Interviewer: The target is 8-oxo-dGTP diphosphatase from the Terrabacteria group: MNNKKHIEVVAAVIKKDDKFFCCQRGQKNECAFKWEFPGGKIEPGETREEALKREIKEELDCNIIIEKFITTINYEYNTFLLTMHVYLCHLKDNEPILLEHKASLWCDKDKLETLDFAEADRLLLKFIK

The starting minibinder is: QDLRVRFRGGAFPKLRKAIRAYYKYRRRNGKPPSPEELEDLMRDLGAEARALFLRFVDAYENGGMEAARAFYREIREAYQRQKRSSDFRRQ

All structures and outcomes here come from computational prediction rather than measurement.

Does D58E/R69Q/Q80K improve recognition of the target?

Designer: Yes, predicted recognition improves greatly. On binder helix 4, Q69 keeps the arginine's hydrogen bonds to the backbone of target L98 and H101, losing the one to K102. Binder K80 gives up a hydrogen bond to target E58 and only grazes E43. The binder's own position 58, on helix 3, has no steady target contact either way. These contacts don't explain the gain, and no single replacement can take credit. All three enter the working design.

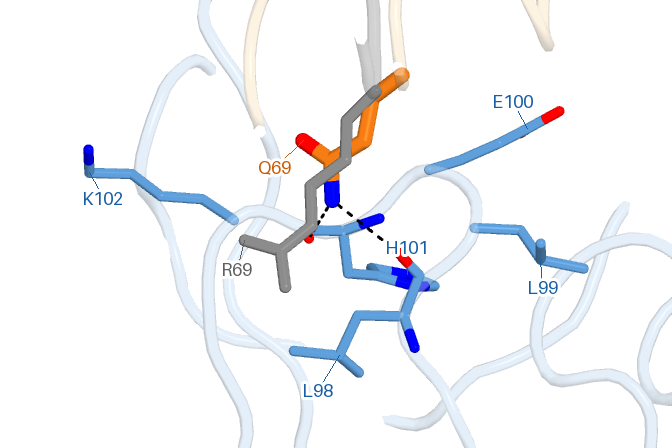
R69Q beside target L98 through K102, with the old side chain gray, the new one orange and target residues blue. Throughout, dashed lines are the polar contacts of just the one model drawn; some don't hold up in repeat predictions, and the text doesn't count them.

Interviewer: Does F12L/I19L make the association less stable?

Designer: Yes, the modelled association is less stable. On binder helix 1, F12 rests against target E58 and I19 against target L99. Leucine loses the first contact and hardly maintains the second, suggesting that shape matters as well as hydrophobicity. Neither replacement is kept.

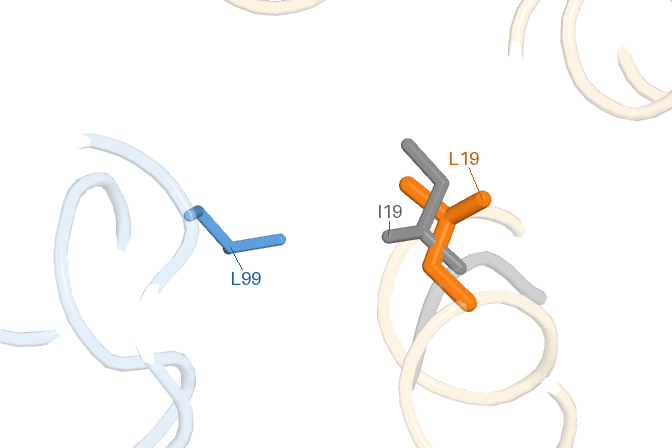
I19L beside target L99.

Interviewer: Suppose K17F is introduced. What happens to binding?

Designer: Predicted binding decreases sharply, so K17 stays. Neither side chain at this helix 1 position contacts the target steadily. Nearby, binder R20 loses hydrogen bonds to the backbone of target D61 and E95, so the harm may be indirect, although other contacts appear.

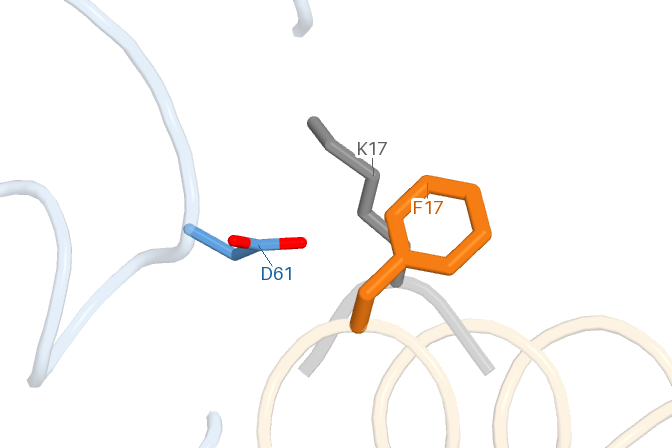
K17F with target D61.

Interviewer: How would you classify the effect of R20Y on binding?

Designer: Greatly decreased, in the prediction. Binder R20 forms a salt bridge with target D61, hydrogen-bonds to the backbone of D61 and E95, and lies against N94 and I97. The mutant cannot be placed reliably on the target, perhaps because a rigid, bulky ring fits poorly against these loops. It is dropped.

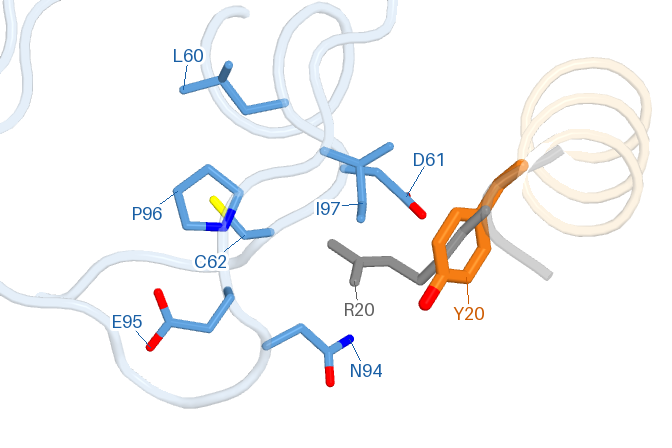
R20Y among target D61, N94, E95 and I97.

Interviewer: Tell me if Q69E/Y72L/R73Q compromises binding.

Designer: Yes, predicted binding is severely compromised. All three original helix 4 residues hydrogen-bond to target backbone: Q69 at L98 and H101, Y72 at E58, and R73 at E100. No convincing complex emerges for the mutant. Losing the tyrosine hydroxyl could hurt, as could a more negative charge near target E100. The working design stands.

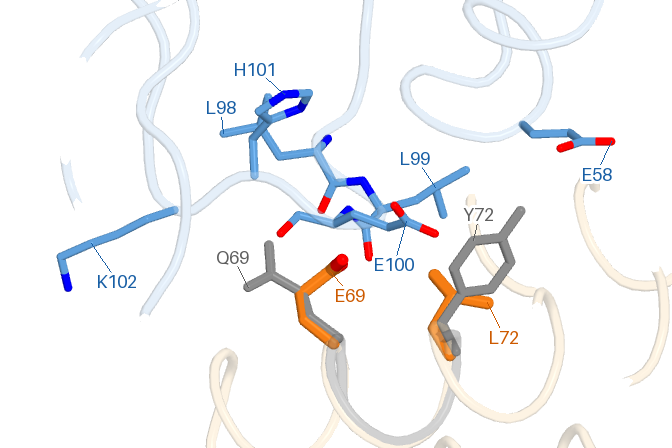
Q69E/Y72L overlaid on the earlier design's pose, near target E58 and L98 through K102.

Interviewer: Does E66L/Y72N/K80N confer better recognition?

Designer: No, computed recognition is far worse, with no dependable binding arrangement. Of these helix 4 residues, E66 has no steady partner and K80 only brushes target E43, whereas Y72 contacts target E58, L99 and E100. Losing that ring is the likeliest cause, though it isn't isolated. None is retained.

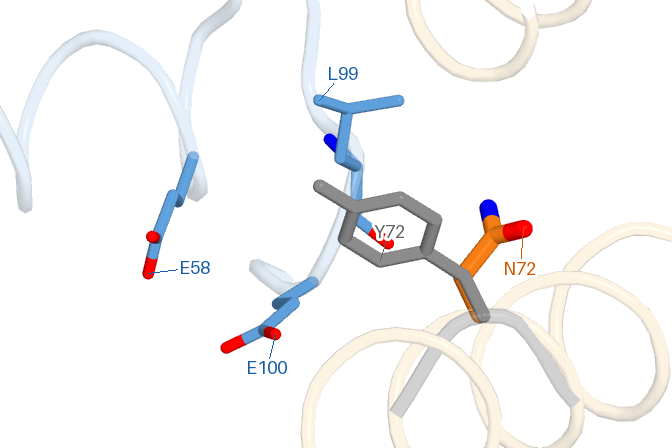
Y72N superimposed on the earlier design's pose, with target E58, L99 and E100.

Interviewer: Does Y23M destabilize the association?

Designer: Yes, predicted stability falls steeply, and Y23 stays. On binder helix 1, tyrosine and methionine both merely skim target I97, L98 and L99. Elsewhere, binder K80 gains a salt bridge to target E43 but approaches the positive R54. The contacts don't account for so large a loss.

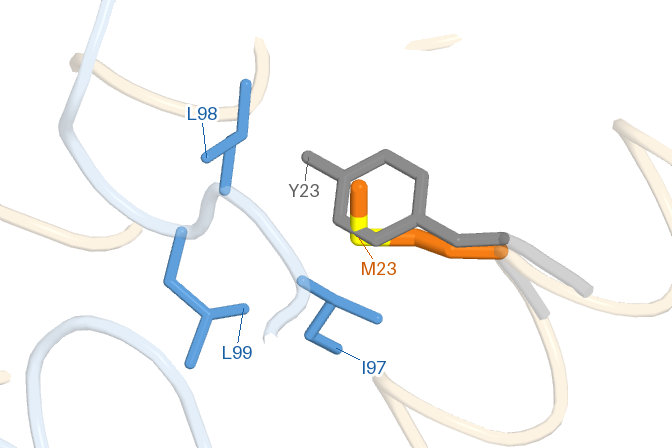
Y23M beside target I97, L98 and L99.

Interviewer: What happens to binding with K83R?

Designer: Predicted binding increases. The helix 4 lysine has no steady target contact, while arginine forms salt bridges with target E43 and E58, despite target R54 nearby. Its broad guanidinium group probably spans the two carboxylates better. K83R joins the working design.

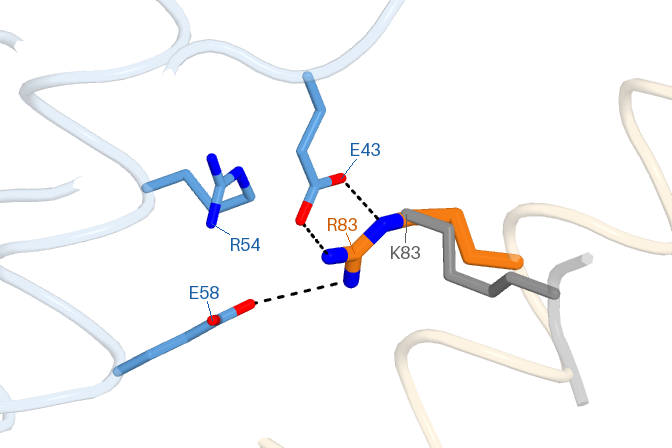
K83R with target E43, R54 and E58.

Interviewer: Is binding increased, decreased or unchanged by R83S?

Designer: Decreased, by a large predicted margin. Short, neutral serine loses both salt bridges to target E43 and E58. Binder R84 picks up target E43, apparently without compensating, so R83 remains.

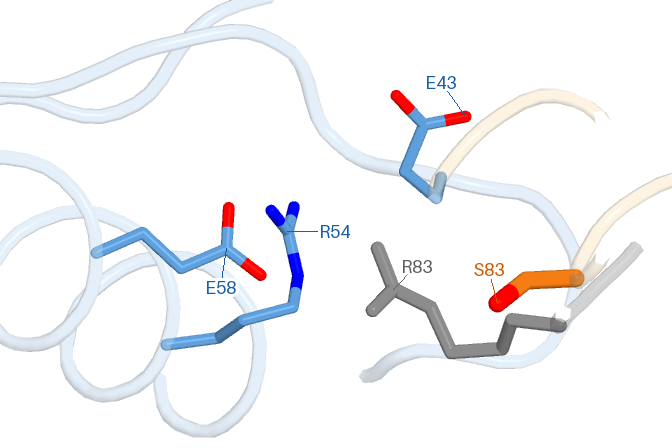
R83S with target E43, R54 and E58.

Interviewer: Does R81E compromise binding?

Designer: Yes, binding is expected to suffer badly. Neither residue at this helix 4 position steadily touches the target, but binder R16 and R20 lose hydrogen bonds to the backbone of target K57 and E95, respectively. Reversing the charge might weaken attraction to this acidic site or disturb the binder itself. R81 is kept.

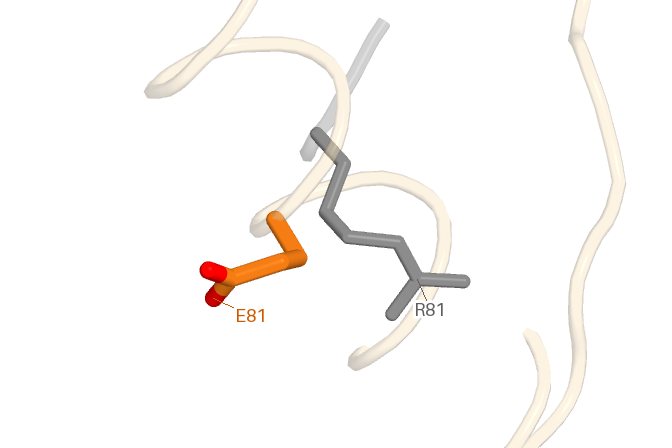
R81E, with no target residue close enough to be drawn.

Interviewer: Does L41F improve recognition?

Designer: No, modelled recognition worsens greatly, so L41 stays. This helix 2 position has no steady target contact before or after. A larger ring may shift the binder's helices, which would fit the rearranged helix 1 contacts: binder I19 leaves target L99 while binder Y23 engages it.

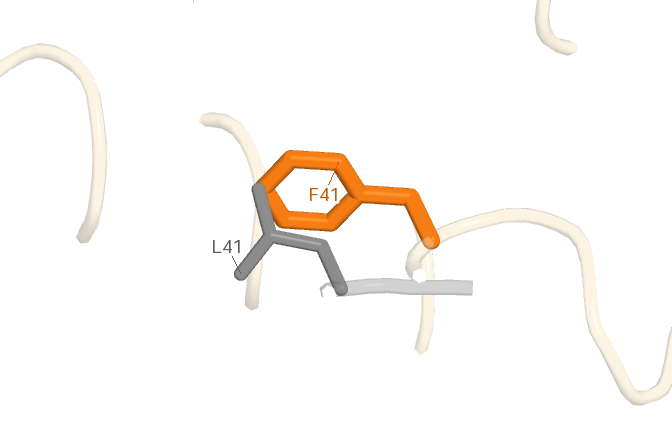
L41F, with no target residue near enough to show.

Interviewer: Is the association less stable with R16K/Y72K?

Designer: Yes, much less stable in the prediction. R16, on binder helix 1, makes a salt bridge with target D61 and a hydrogen bond to the K57 backbone. Binder Y72 bonds to the target E58 backbone and rests on L99 and E100. The mutant's placement is uncertain. Lysine offers neither arginine's spread of hydrogen-bond donors nor tyrosine's ring, so either replacement could be responsible. Both are discarded.

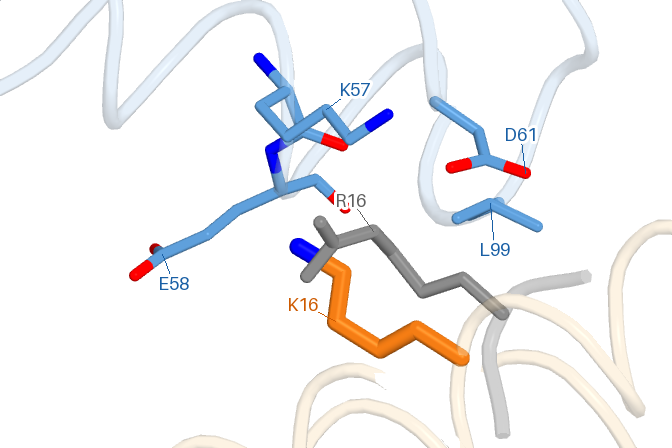
R16K among target K57, E58, D61 and L99.

Interviewer: If Q69M/R84F goes in, what happens to binding?

Designer: Computed binding drops sharply, leaving no reliable complex. Methionine cannot reproduce the side-chain hydrogen bonding of binder Q69, which engages the backbone of target L98 and H101. Binder R84 only grazes target E43, but its charge may also count. The working design is unchanged.

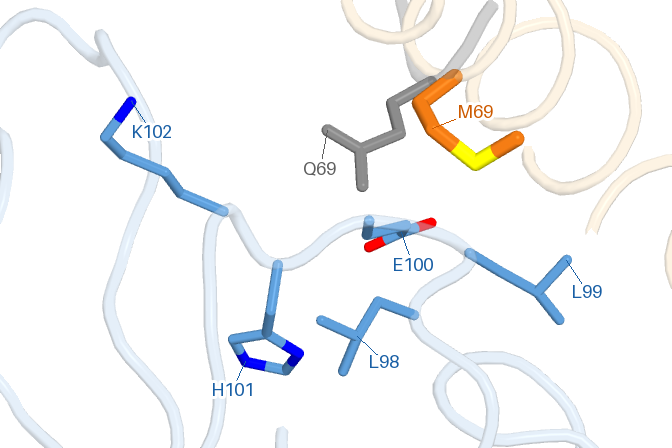
Q69M laid onto the earlier design's pose, beside target L98 through K102.

Interviewer: Classify the effect of R20A/D87R on binding.

Designer: Increased, according to the prediction. Binder A20 gives up arginine's salt bridge and hydrogen bonds but still nestles against target D61 and I97. Binder K17 now pairs with target D61, while binder Y23 and K24 settle against target L99 and I97, respectively. On helix 4, R87 forms a salt bridge to target E43, where aspartate had no steady contact. Either replacement could drive the gain, and both are carried forward.

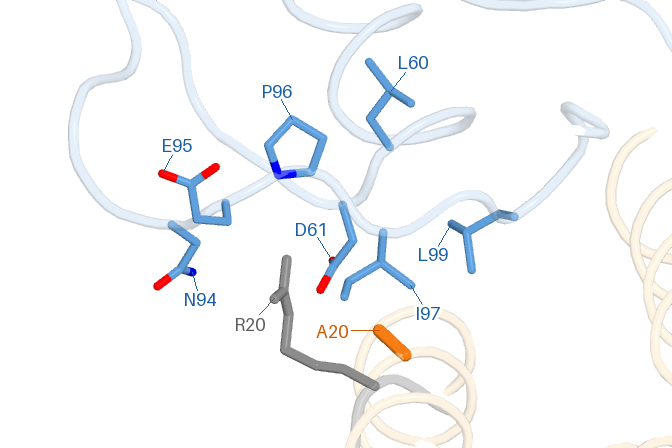
R20A among target D61, N94, E95, I97 and L99.

Interviewer: Tell me whether R16K/Q69Y/Y72Q compromises binding.

Designer: Yes, predicted binding is heavily compromised. The original binder residues all hydrogen-bond to target backbone and touch target L99, and the mutant finds no trustworthy placement. The replacements can form hydrogen bonds too, so reach and shape probably matter, though their effects can't be separated. None is adopted.

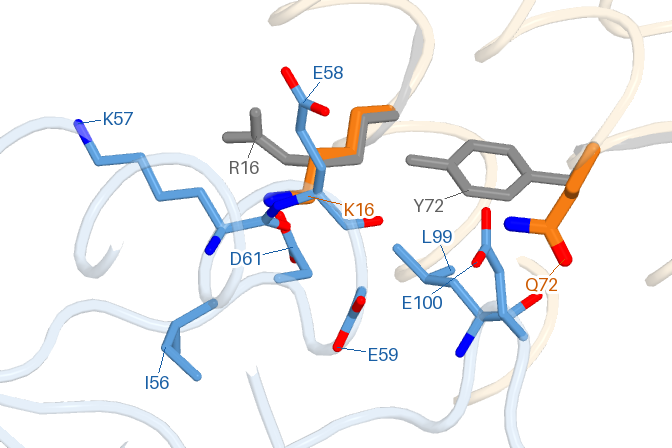
R16K/Y72Q overlaid on the earlier design's pose, with target K57, E58, D61, L99 and E100.

Interviewer: Does Q69E/R83K give improved recognition?

Designer: No, expected recognition is far poorer, and the bound arrangement is unresolved. Glutamate lacks the amide donor that binder Q69 offers the target backbone, and brings negative charge near target E100. R83K removes the arginine bridging target E43 and E58. Both plausibly contribute, and neither is kept.

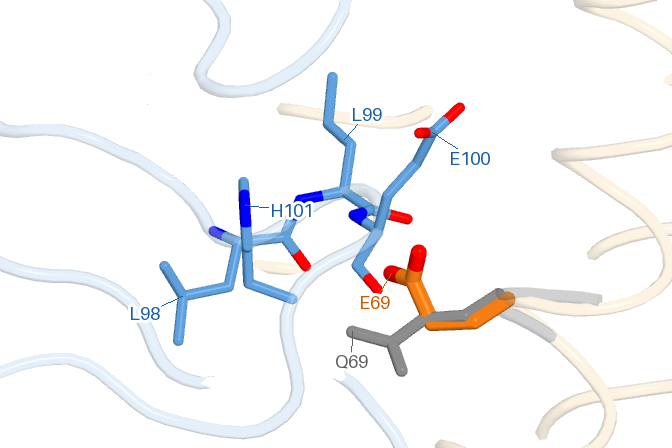
Q69E superimposed on the earlier design's pose, beside target L98 through H101.

Interviewer: Does A20E/Y23R/R27H make the association less stable?

Designer: Yes, predicted stability falls greatly, with no credible docked structure. On binder helix 1, A20 lies against target D61 and I97, Y23 covers target I97 and L99, and R27 just reaches I97. Glutamate may repel D61, and arginine may suit the hydrophobic pair poorly. The mutant is set aside.

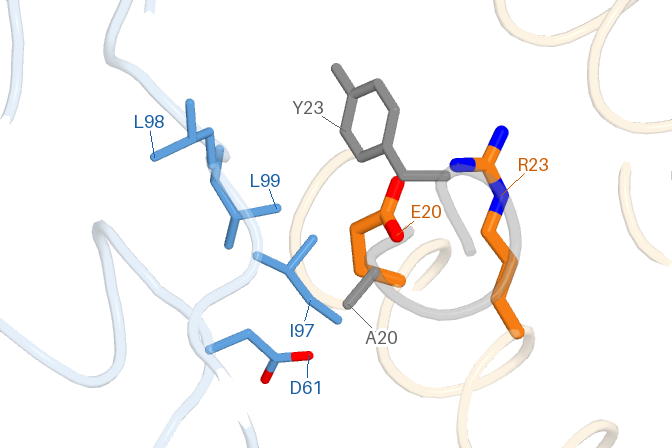
A20E/Y23R beside target D61, I97, L98 and L99.

Interviewer: Which design comes out best overall?

Designer: The one carrying R20A/D58E/R69Q/Q80K/K83R/D87R, which has a confidently modelled interface and far better predicted binding than the start: QDLRVRFRGGAFPKLRKAIAAYYKYRRRNGKPPSPEELEDLMRDLGAEARALFLRFVEAYENGGMEAAQAFYREIREAYKRQRRSSRFRRQ

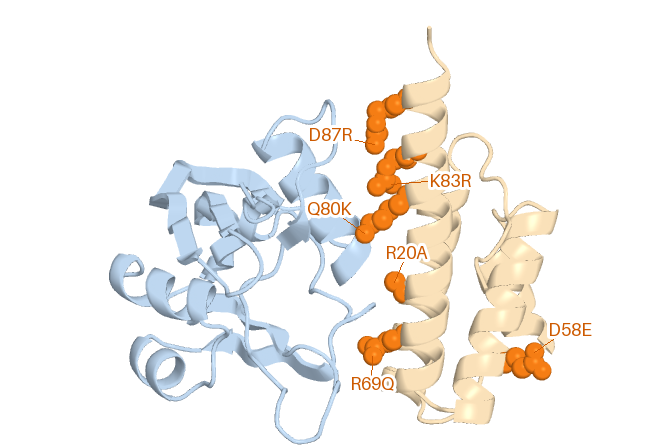
The whole final complex, with the target pale blue, the binder pale orange and side chains that differ from the start as orange spheres.

Interviewer: What does this target want from a binder?

Designer: The predictions favor arginines along binder helix 4 facing the target's acidic patch: R76 pairs with target E55, E58 and E100, R83 with E43 and E58, and R87 with E43. The evidence is cleanest at 83, where arginine beats lysine and serine. They also favor side chains that hydrogen-bond to target backbone while resting against L99 or E100, namely binder R16, Q69, Y72 and R73, although these are only ever replaced in combination.

On binder helix 1, the preference is for aromatic F12 and Y23, lysine at 17 near target D61, and K24 against target I97. Alanine suits position 20, at least alongside R87, whereas tyrosine does not. The predictions argue against acidic residues facing target D61 or E100, and against removing binder Y72. Even positions without steady target contact need care, as L41F and R81E show.